Antibody variants against Helicobacter pylori thioredoxin

Target thioredoxin: MSHYIELTEENFESTIKKGVALVDFWAPWCGPCKMLSPVIDELASEYEGKAKICKVNTDEQEELSAKFGIRSIPTLLFTKDGEVVHQLVGVQTKVALKEQLNKLLG

Starting Fv, with VH and VL each numbered sequentially: VH: QVQLVQSGAEVKKPGASVKVSCKASGYTFKRSFIEWVRQAPRQGLEWMGEIAAASDNQRLNQKFKDRVTMTRDTSTSTVYMELSSLRSEDTAVYYCARSGIRLPMDYWGQGTLVTVSS VL: DIVMTQTPLSLSVTPGQPASISCRSSQSLENYLGASKRYWYLHKPGQPPQLLIYEDSYRASGVPDRFSGSGSGTDFTLKISRVEAEDVGVYYCMQALYEPDTFGGGTKVEIK

Backbone model:
Amino acid sequence: MSHYIELTEENFESTIKKGVALVDFWAPWCGPCKMLSPVIDELASEYEGKAKICKVNTDEQEELSAKFGIRSIPTLLFTKDGEVVHQLVGVQTKVALKEQLNKLLG
Amino acid sequence: QVQLVQSGAEVKKPGASVKVSCKASGYTFKRSFIEWVRQAPRQGLEWMGEIAAASDNQRLNQKFKDRVTMTRDTSTSTVYMELSSLRSEDTAVYYCARSGIRLPMDYWGQGTLVTVSS
Amino acid sequence: DIVMTQTPLSLSVTPGQPASISCRSSQSLENYLGASKRYWYLHKPGQPPQLLIYEDSYRASGVPDRFSGSGSGTDFTLKISRVEAEDVGVYYCMQALYEPDTFGGGTKVEIK
């Protein structure tokens, strides 16, 4: 059961406008993205109410992906109050993602 | 259906600048990156850089950083590449090419011959 | 910059015979954290380059199944099981894992 927020052109800005967010850019054909998906699901549950854990399907949201210069997937963007403050490219461990999220949360 | 149409051939003197245009059609322009690749006579392909169609995001080959400017006009679905301080070794065919996240340079323009001669 | 070394530099093939083109990078291009960034392009006479193979082994749209790719580490290979007249041109490998993107020097394929 997943608690992540699905982002599109329509809800992206309003969703990340305040607080801390992690945004996972992925696609159905991307094997490494699928390996990361369970970690994102766990984080979405663990950070509910603390940080917004989000996914962007790059096949459906190509313009949004290009806007942020997403050239490789998976790519993880960390935002604070609507601004990108950190980026990680490729599959990441849960520990690495939690460290970054906790750093931004204070 | 996807089409990239480039501006015509140019002849320039050393020290001048050239600005090549690349007009995209047949797809959603803002969904892509536009790459620039050149090929000097009897040489291979050389990547120059890319610009996102939807934003200011760019990648540049550092070889050209001080001489290349890429811009876009989303209202006309056109990307421009300007190469300054031209030298004879800049004589080449210059290509634009479309990239998505998975498929780099899957459609190419017809090429623009730039000749630099004294 | 990643140097991509192609062999052979040229290849003259009897129609219907197989061909194989190798590309070696100056360092490993293994991408353990994401999709492979190794590609093959064909530059036919009088046409712009076209994408043949992406992510080592996937054929681009419209590319016949006689084209196949494979690779690991520093080496990747394009194979044509039966060369046809329409396959003539210069083949380039390309990597986009490390900036700047770099192409191999090209392999000219001709029909004997």

The structures and binding effects described here, however plausible, were computed rather than measured.

The first variant, VH Arg31→Ser + VL Leu33→Asn, was predicted to be helpful and became the working design. VH Ser31 still touched target Glu62, without arginine's salt bridge to it or contact with neighbouring Glu63. VL Asn33 stayed against target Gly90 but lost packing and a backbone hydrogen bond with Val91. These losses did not explain the improvement.

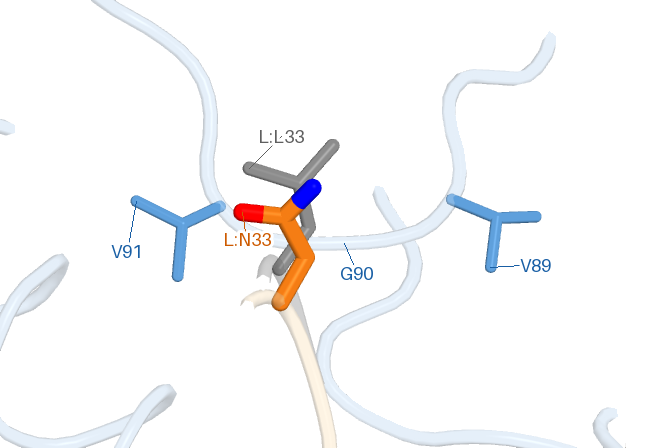
VL Leu33→Asn, with the old side chain gray, the new one orange, and target Val89, Gly90 and Val91 blue. These views use one predicted model apiece and draw its polar contacts as dashes; the text counts only contacts that most of the models share.

VH Arg102→Trp + VL Gly34→Met was predicted to be very harmful and was dropped. The tryptophan kept arginine's contact with target Trp29 and hydrogen-bonded to Asp59. Methionine reached target Val89 and Gly90, where glycine had grazed Pro32 and Ile73. However, VH Ala54 and Glu50 lost their packing, suggesting that the added bulk shifted the fit.

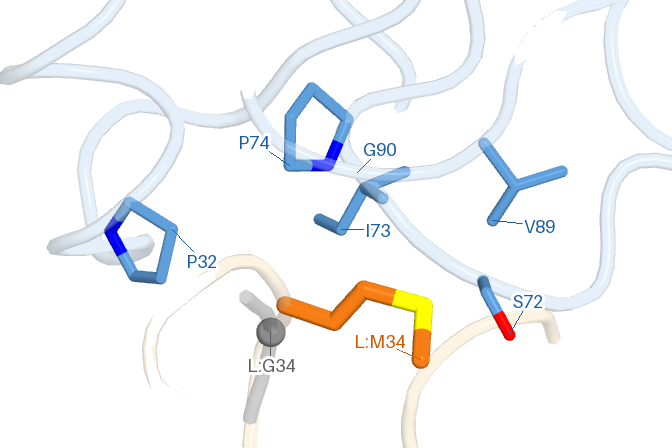
VL Gly34→Met near target Pro32, Ile73, Val89 and Gly90.

VH Ala54→Trp came out as harmful in the prediction. Alanine had rested on the target's helical Ala66 and Lys67, whereas tryptophan only brushed Lys67, and VH Ser55 lost its hydrogen bond to that residue's backbone. The ring was probably too large to sit against the helix, and alanine stayed.

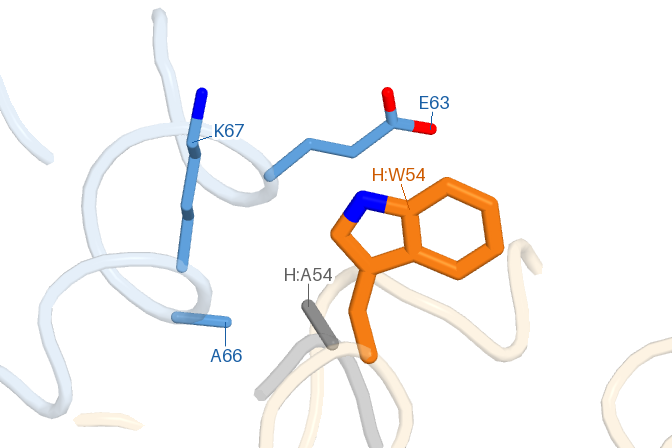
VH Ala54→Trp beside target Glu63, Ala66 and Lys67.

VL Glu55→Ile was predicted to be harmless, with no real gain, and was not kept. Isoleucine turned a glancing contact with target Trp29 into proper packing, as suits a nonpolar side chain. VL Ala35 also gained contact with that tryptophan and a backbone hydrogen bond to target Ile73, to no evident advantage.

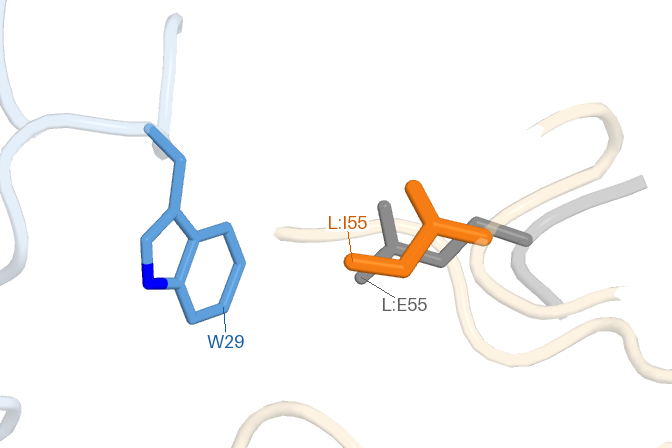
VL Glu55→Ile next to target Trp29.

For VL Gly34→Val, the predicted effect was helpful, and it joined the working design. Valine extended glycine's light contacts with target Pro32 and Ile73 to Ser72, Pro74, Val89 and Gly90. VL Asn33 now met target Val91, and VL Ala35 gained the same contacts as in the previous variant. A compact, branched side chain may have filled this space or steadied CDR-L1.

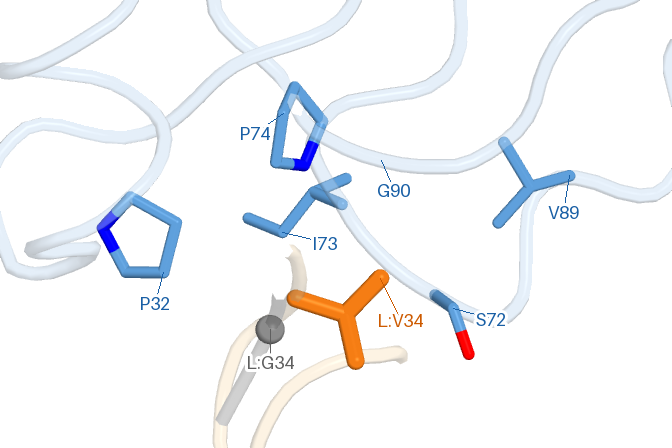
VL Gly34→Val among target Pro32, Ser72, Ile73, Pro74, Val89 and Gly90.

VH Pro104→Leu + VL Ala35→Pro was predicted to be helpful, and both were carried forward. VL Pro35, having no amide hydrogen, gave up alanine's backbone bond to target Ile73 but lay against Cys30 and Pro32 as well as Trp29. Neither residue at VH 104 made steady contact. Broader nonpolar packing was a plausible cause, though a change in CDR-H3 shape could also have contributed.

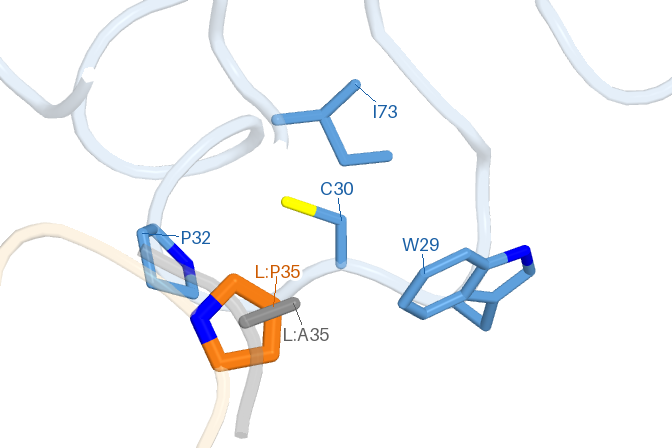
VL Ala35→Pro with target Trp29, Cys30, Pro32 and Ile73.

VH Ser32→Leu + VH Arg59→Tyr was predicted to be neutral and was left out. Either residue at VH 32 only skimmed target Ala66. Tyrosine kept the packing on target Arg71, removed a like charge beside it and hydrogen-bonded to the Gly69 backbone. VL Glu99 gained a salt bridge to that arginine, but VL Lys37 lost its bond to the arginine's backbone, perhaps offsetting the gains.

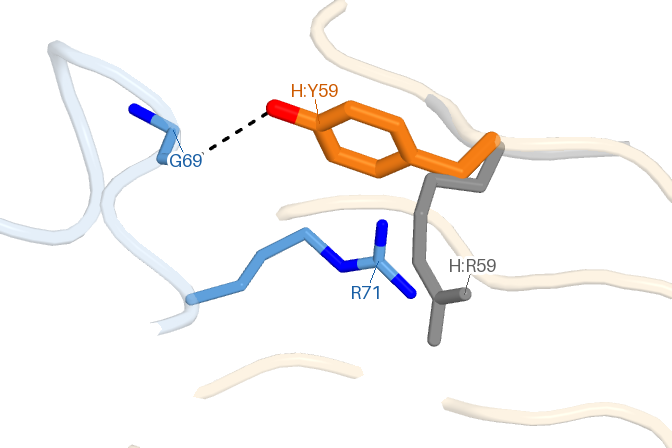
VH Arg59→Tyr near target Gly69 and Arg71.

VH Ala52→Ser + VH Asn57→Ile + VL Asp101→Tyr, predicted to be helpful, became the working design. Serine hydrogen-bonded to the backbone of target Ala66, which alanine had hardly reached. Isoleucine covered target Phe68 in addition to Gly69, and tyrosine brushed target Arg71 where aspartate had made no steady contact. VH Glu35 and Gly100 also gained bonds to that arginine. No single mutation could be given the credit.

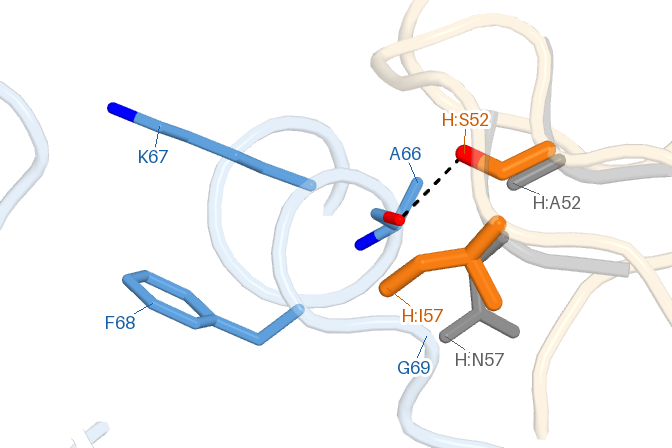
VH Asn57→Ile + VH Ala52→Ser along target Ala66, Lys67, Phe68 and Gly69.

With VH Ile57→Leu + VL Asn33→Leu, the change was predicted to be harmless but no better, so the working design stood. VH Leu57 held target Phe68 and let go of Gly69. VL Leu33 matched asparagine's contacts with target Gly90 and Val91, which by now included the backbone hydrogen bond again. Such a bond needs no particular side chain.

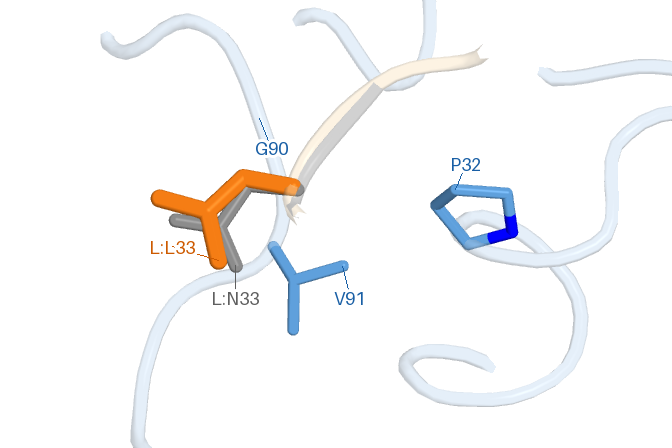
VL Asn33→Leu beside target Pro32, Gly90 and Val91.

VH Ile57→Leu + VL Asn33→Leu + VL Pro35→Ala made little predicted difference and was not adopted. The leucines behaved as before. Alanine traded proline's contacts with target Cys30 and Pro32 for the backbone bond to Ile73, while VL Val34 settled onto target Ser72, Ile73 and Val89. The loop seemed to have two comparable arrangements, which cautioned against crediting proline alone for the earlier gain.

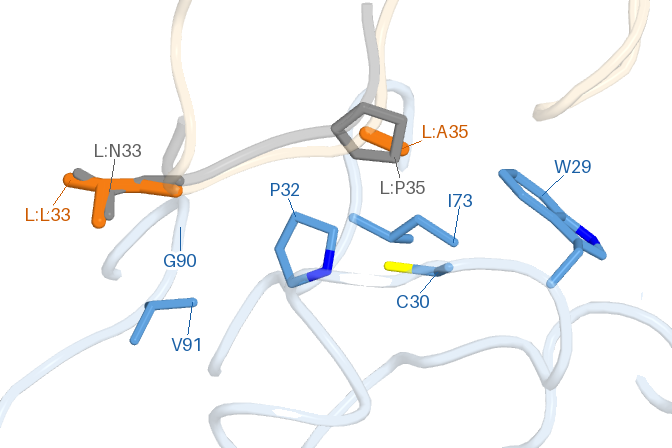
VL Asn33→Leu + VL Pro35→Ala with target Trp29, Cys30, Pro32, Ile73, Gly90 and Val91.

VH Ile57→Leu + VH Gly100→Lys was predicted to be harmless, without earning a place. Lysine preserved glycine's backbone bond to target Arg71 and added a salt bridge to Glu62. VH Ser31 lost contact with that glutamate, and VH Leu57 again missed target Gly69, so gains and losses may have cancelled.

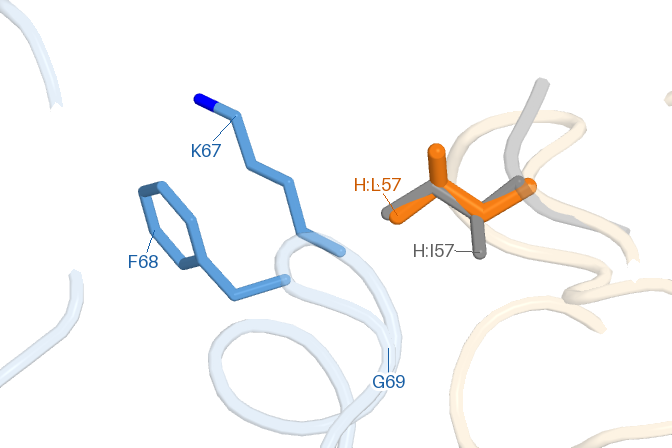
VH Ile57→Leu near target Lys67, Phe68 and Gly69.

The prediction for VH Lys30→Arg + VH Ile57→Leu + VL Ala96→Gly was harmful, and it was discarded. Arginine added a salt bridge to lysine's contact with target Glu63, and leucine touched only target Phe68. Despite new CDR-H3 contacts with target Arg71, some packing on Trp29, Pro32 and Ser72 disappeared. VL 96 made no steady contact either way, but glycine there may have loosened the support for nearby loops.

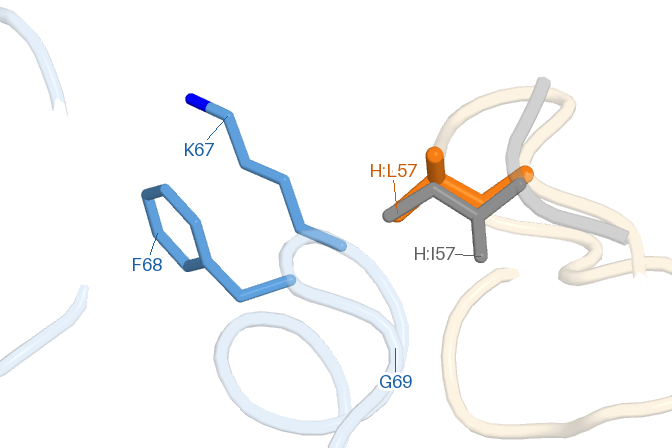
VH Ile57→Leu alongside target Lys67, Phe68 and Gly69.

VH Lys30→Leu + VL Asn33→Leu was computed to be neutral and was not retained. VH Leu30 lay on target Glu63 as lysine had, and VL Leu33 preserved the contacts with target Gly90 and Val91. A positive charge at VH 30 appeared dispensable.

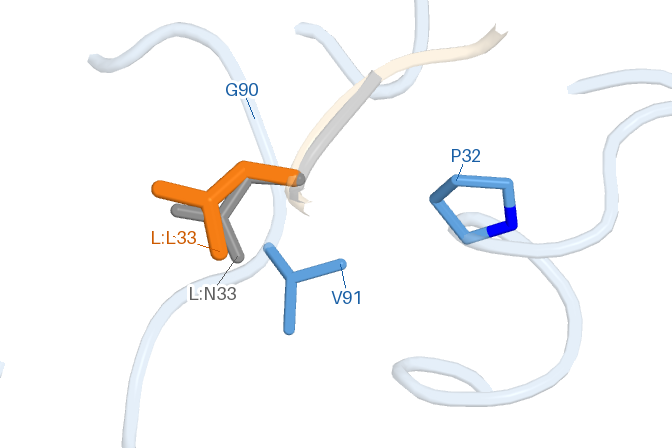
VL Asn33→Leu near target Pro32, Gly90 and Val91.

VL Tyr32→Arg was predicted to be harmless but brought no benefit, so tyrosine remained. Both residues only grazed target Pro32, with arginine also just reaching Met35, while VL Lys37 slipped off target Ser72. The position looked peripheral.

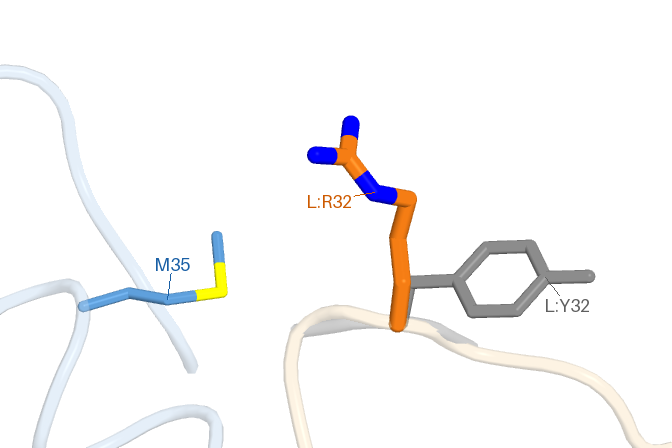
VL Tyr32→Arg next to target Met35.

VH Lys30→Arg + VH Ser32→Tyr + VH Leu104→Gly had a neutral predicted effect and was set aside. Arginine again paired with target Glu63, tyrosine skimmed target Glu62 as well as Ala66, and glycine lost leucine's faint contact with target Arg71. VH Phe33 came off target Ala66. Neither variant with this extra salt bridge had improved on the working design.

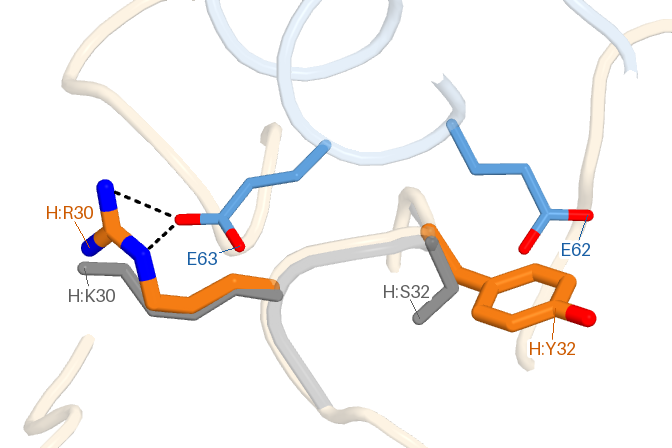
VH Lys30→Arg + VH Ser32→Tyr beside target Glu62 and Glu63.

VH Lys30→Tyr + VH Phe33→His + VH Ser99→Trp was predicted to be harmful and was rejected. Tyrosine kept the contact with target Glu63. Phenylalanine had spanned target Ala66, Gly69 and Arg71, but histidine held only Ala66. Tryptophan pressed on target Ile70 and Arg71, where serine had merely brushed the latter. That arginine gained bonds to VL Glu99 and Tyr101 but lost its salt bridge with VH Glu35, and VH Ser52 lost its hydrogen bond. The rearranged pocket probably fitted less well.

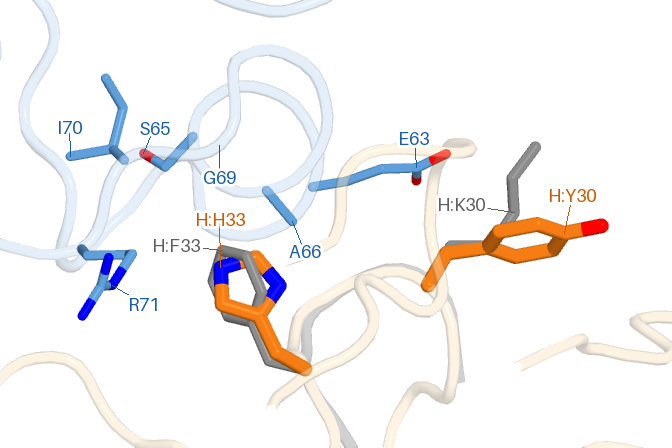
VH Phe33→His + VH Lys30→Tyr with target Glu63, Ala66, Gly69, Ile70 and Arg71.

The best design overall carried VH Arg31→Ser + Ala52→Ser + Asn57→Ile + Pro104→Leu and VL Leu33→Asn + Gly34→Val + Ala35→Pro + Asp101→Tyr. It was predicted to be far better than the start, with a confidently modelled interface.

Its sequence: VH: QVQLVQSGAEVKKPGASVKVSCKASGYTFKSSFIEWVRQAPRQGLEWMGEISAASDIQRLNQKFKDRVTMTRDTSTSTVYMELSSLRSEDTAVYYCARSGIRLLMDYWGQGTLVTVSS VL: DIVMTQTPLSLSVTPGQPASISCRSSQSLENYNVPSKRYWYLHKPGQPPQLLIYEDSYRASGVPDRFSGSGSGTDFTLKISRVEAEDVGVYYCMQALYEPYTFGGGTKVEIK

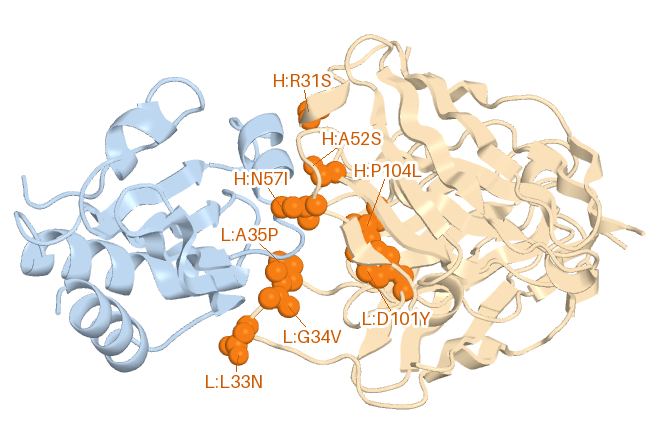
The whole final complex, with the target pale blue, the binder pale orange and side chains that differ from the start as orange spheres.

The predictions favored a binder that surrounded target Arg71 with acidic VH Glu35 and Glu50, aromatic VH Phe33 and the backbone of VH 100. Along target Ala66 to Gly69, they favored a small hydrogen-bonding residue at VH 52, a small one at VH 54 and an aliphatic one at VH 57. The target's nonpolar surface around Trp29, Pro32 and Ile73 suited VH Ile101, a compact valine at VL 34 and proline or alanine at VL 35, while either asparagine or leucine at VL 33 could bond through its backbone to target Val91. Extra salt bridges to target Glu62 or Glu63 brought no evident gain. The clearest thing to avoid was tryptophan at VH 54. Also disfavored, though only tested in combinations, were VH Trp102 with VL Met34, VH His33 with Trp99, and glycine at VL 96.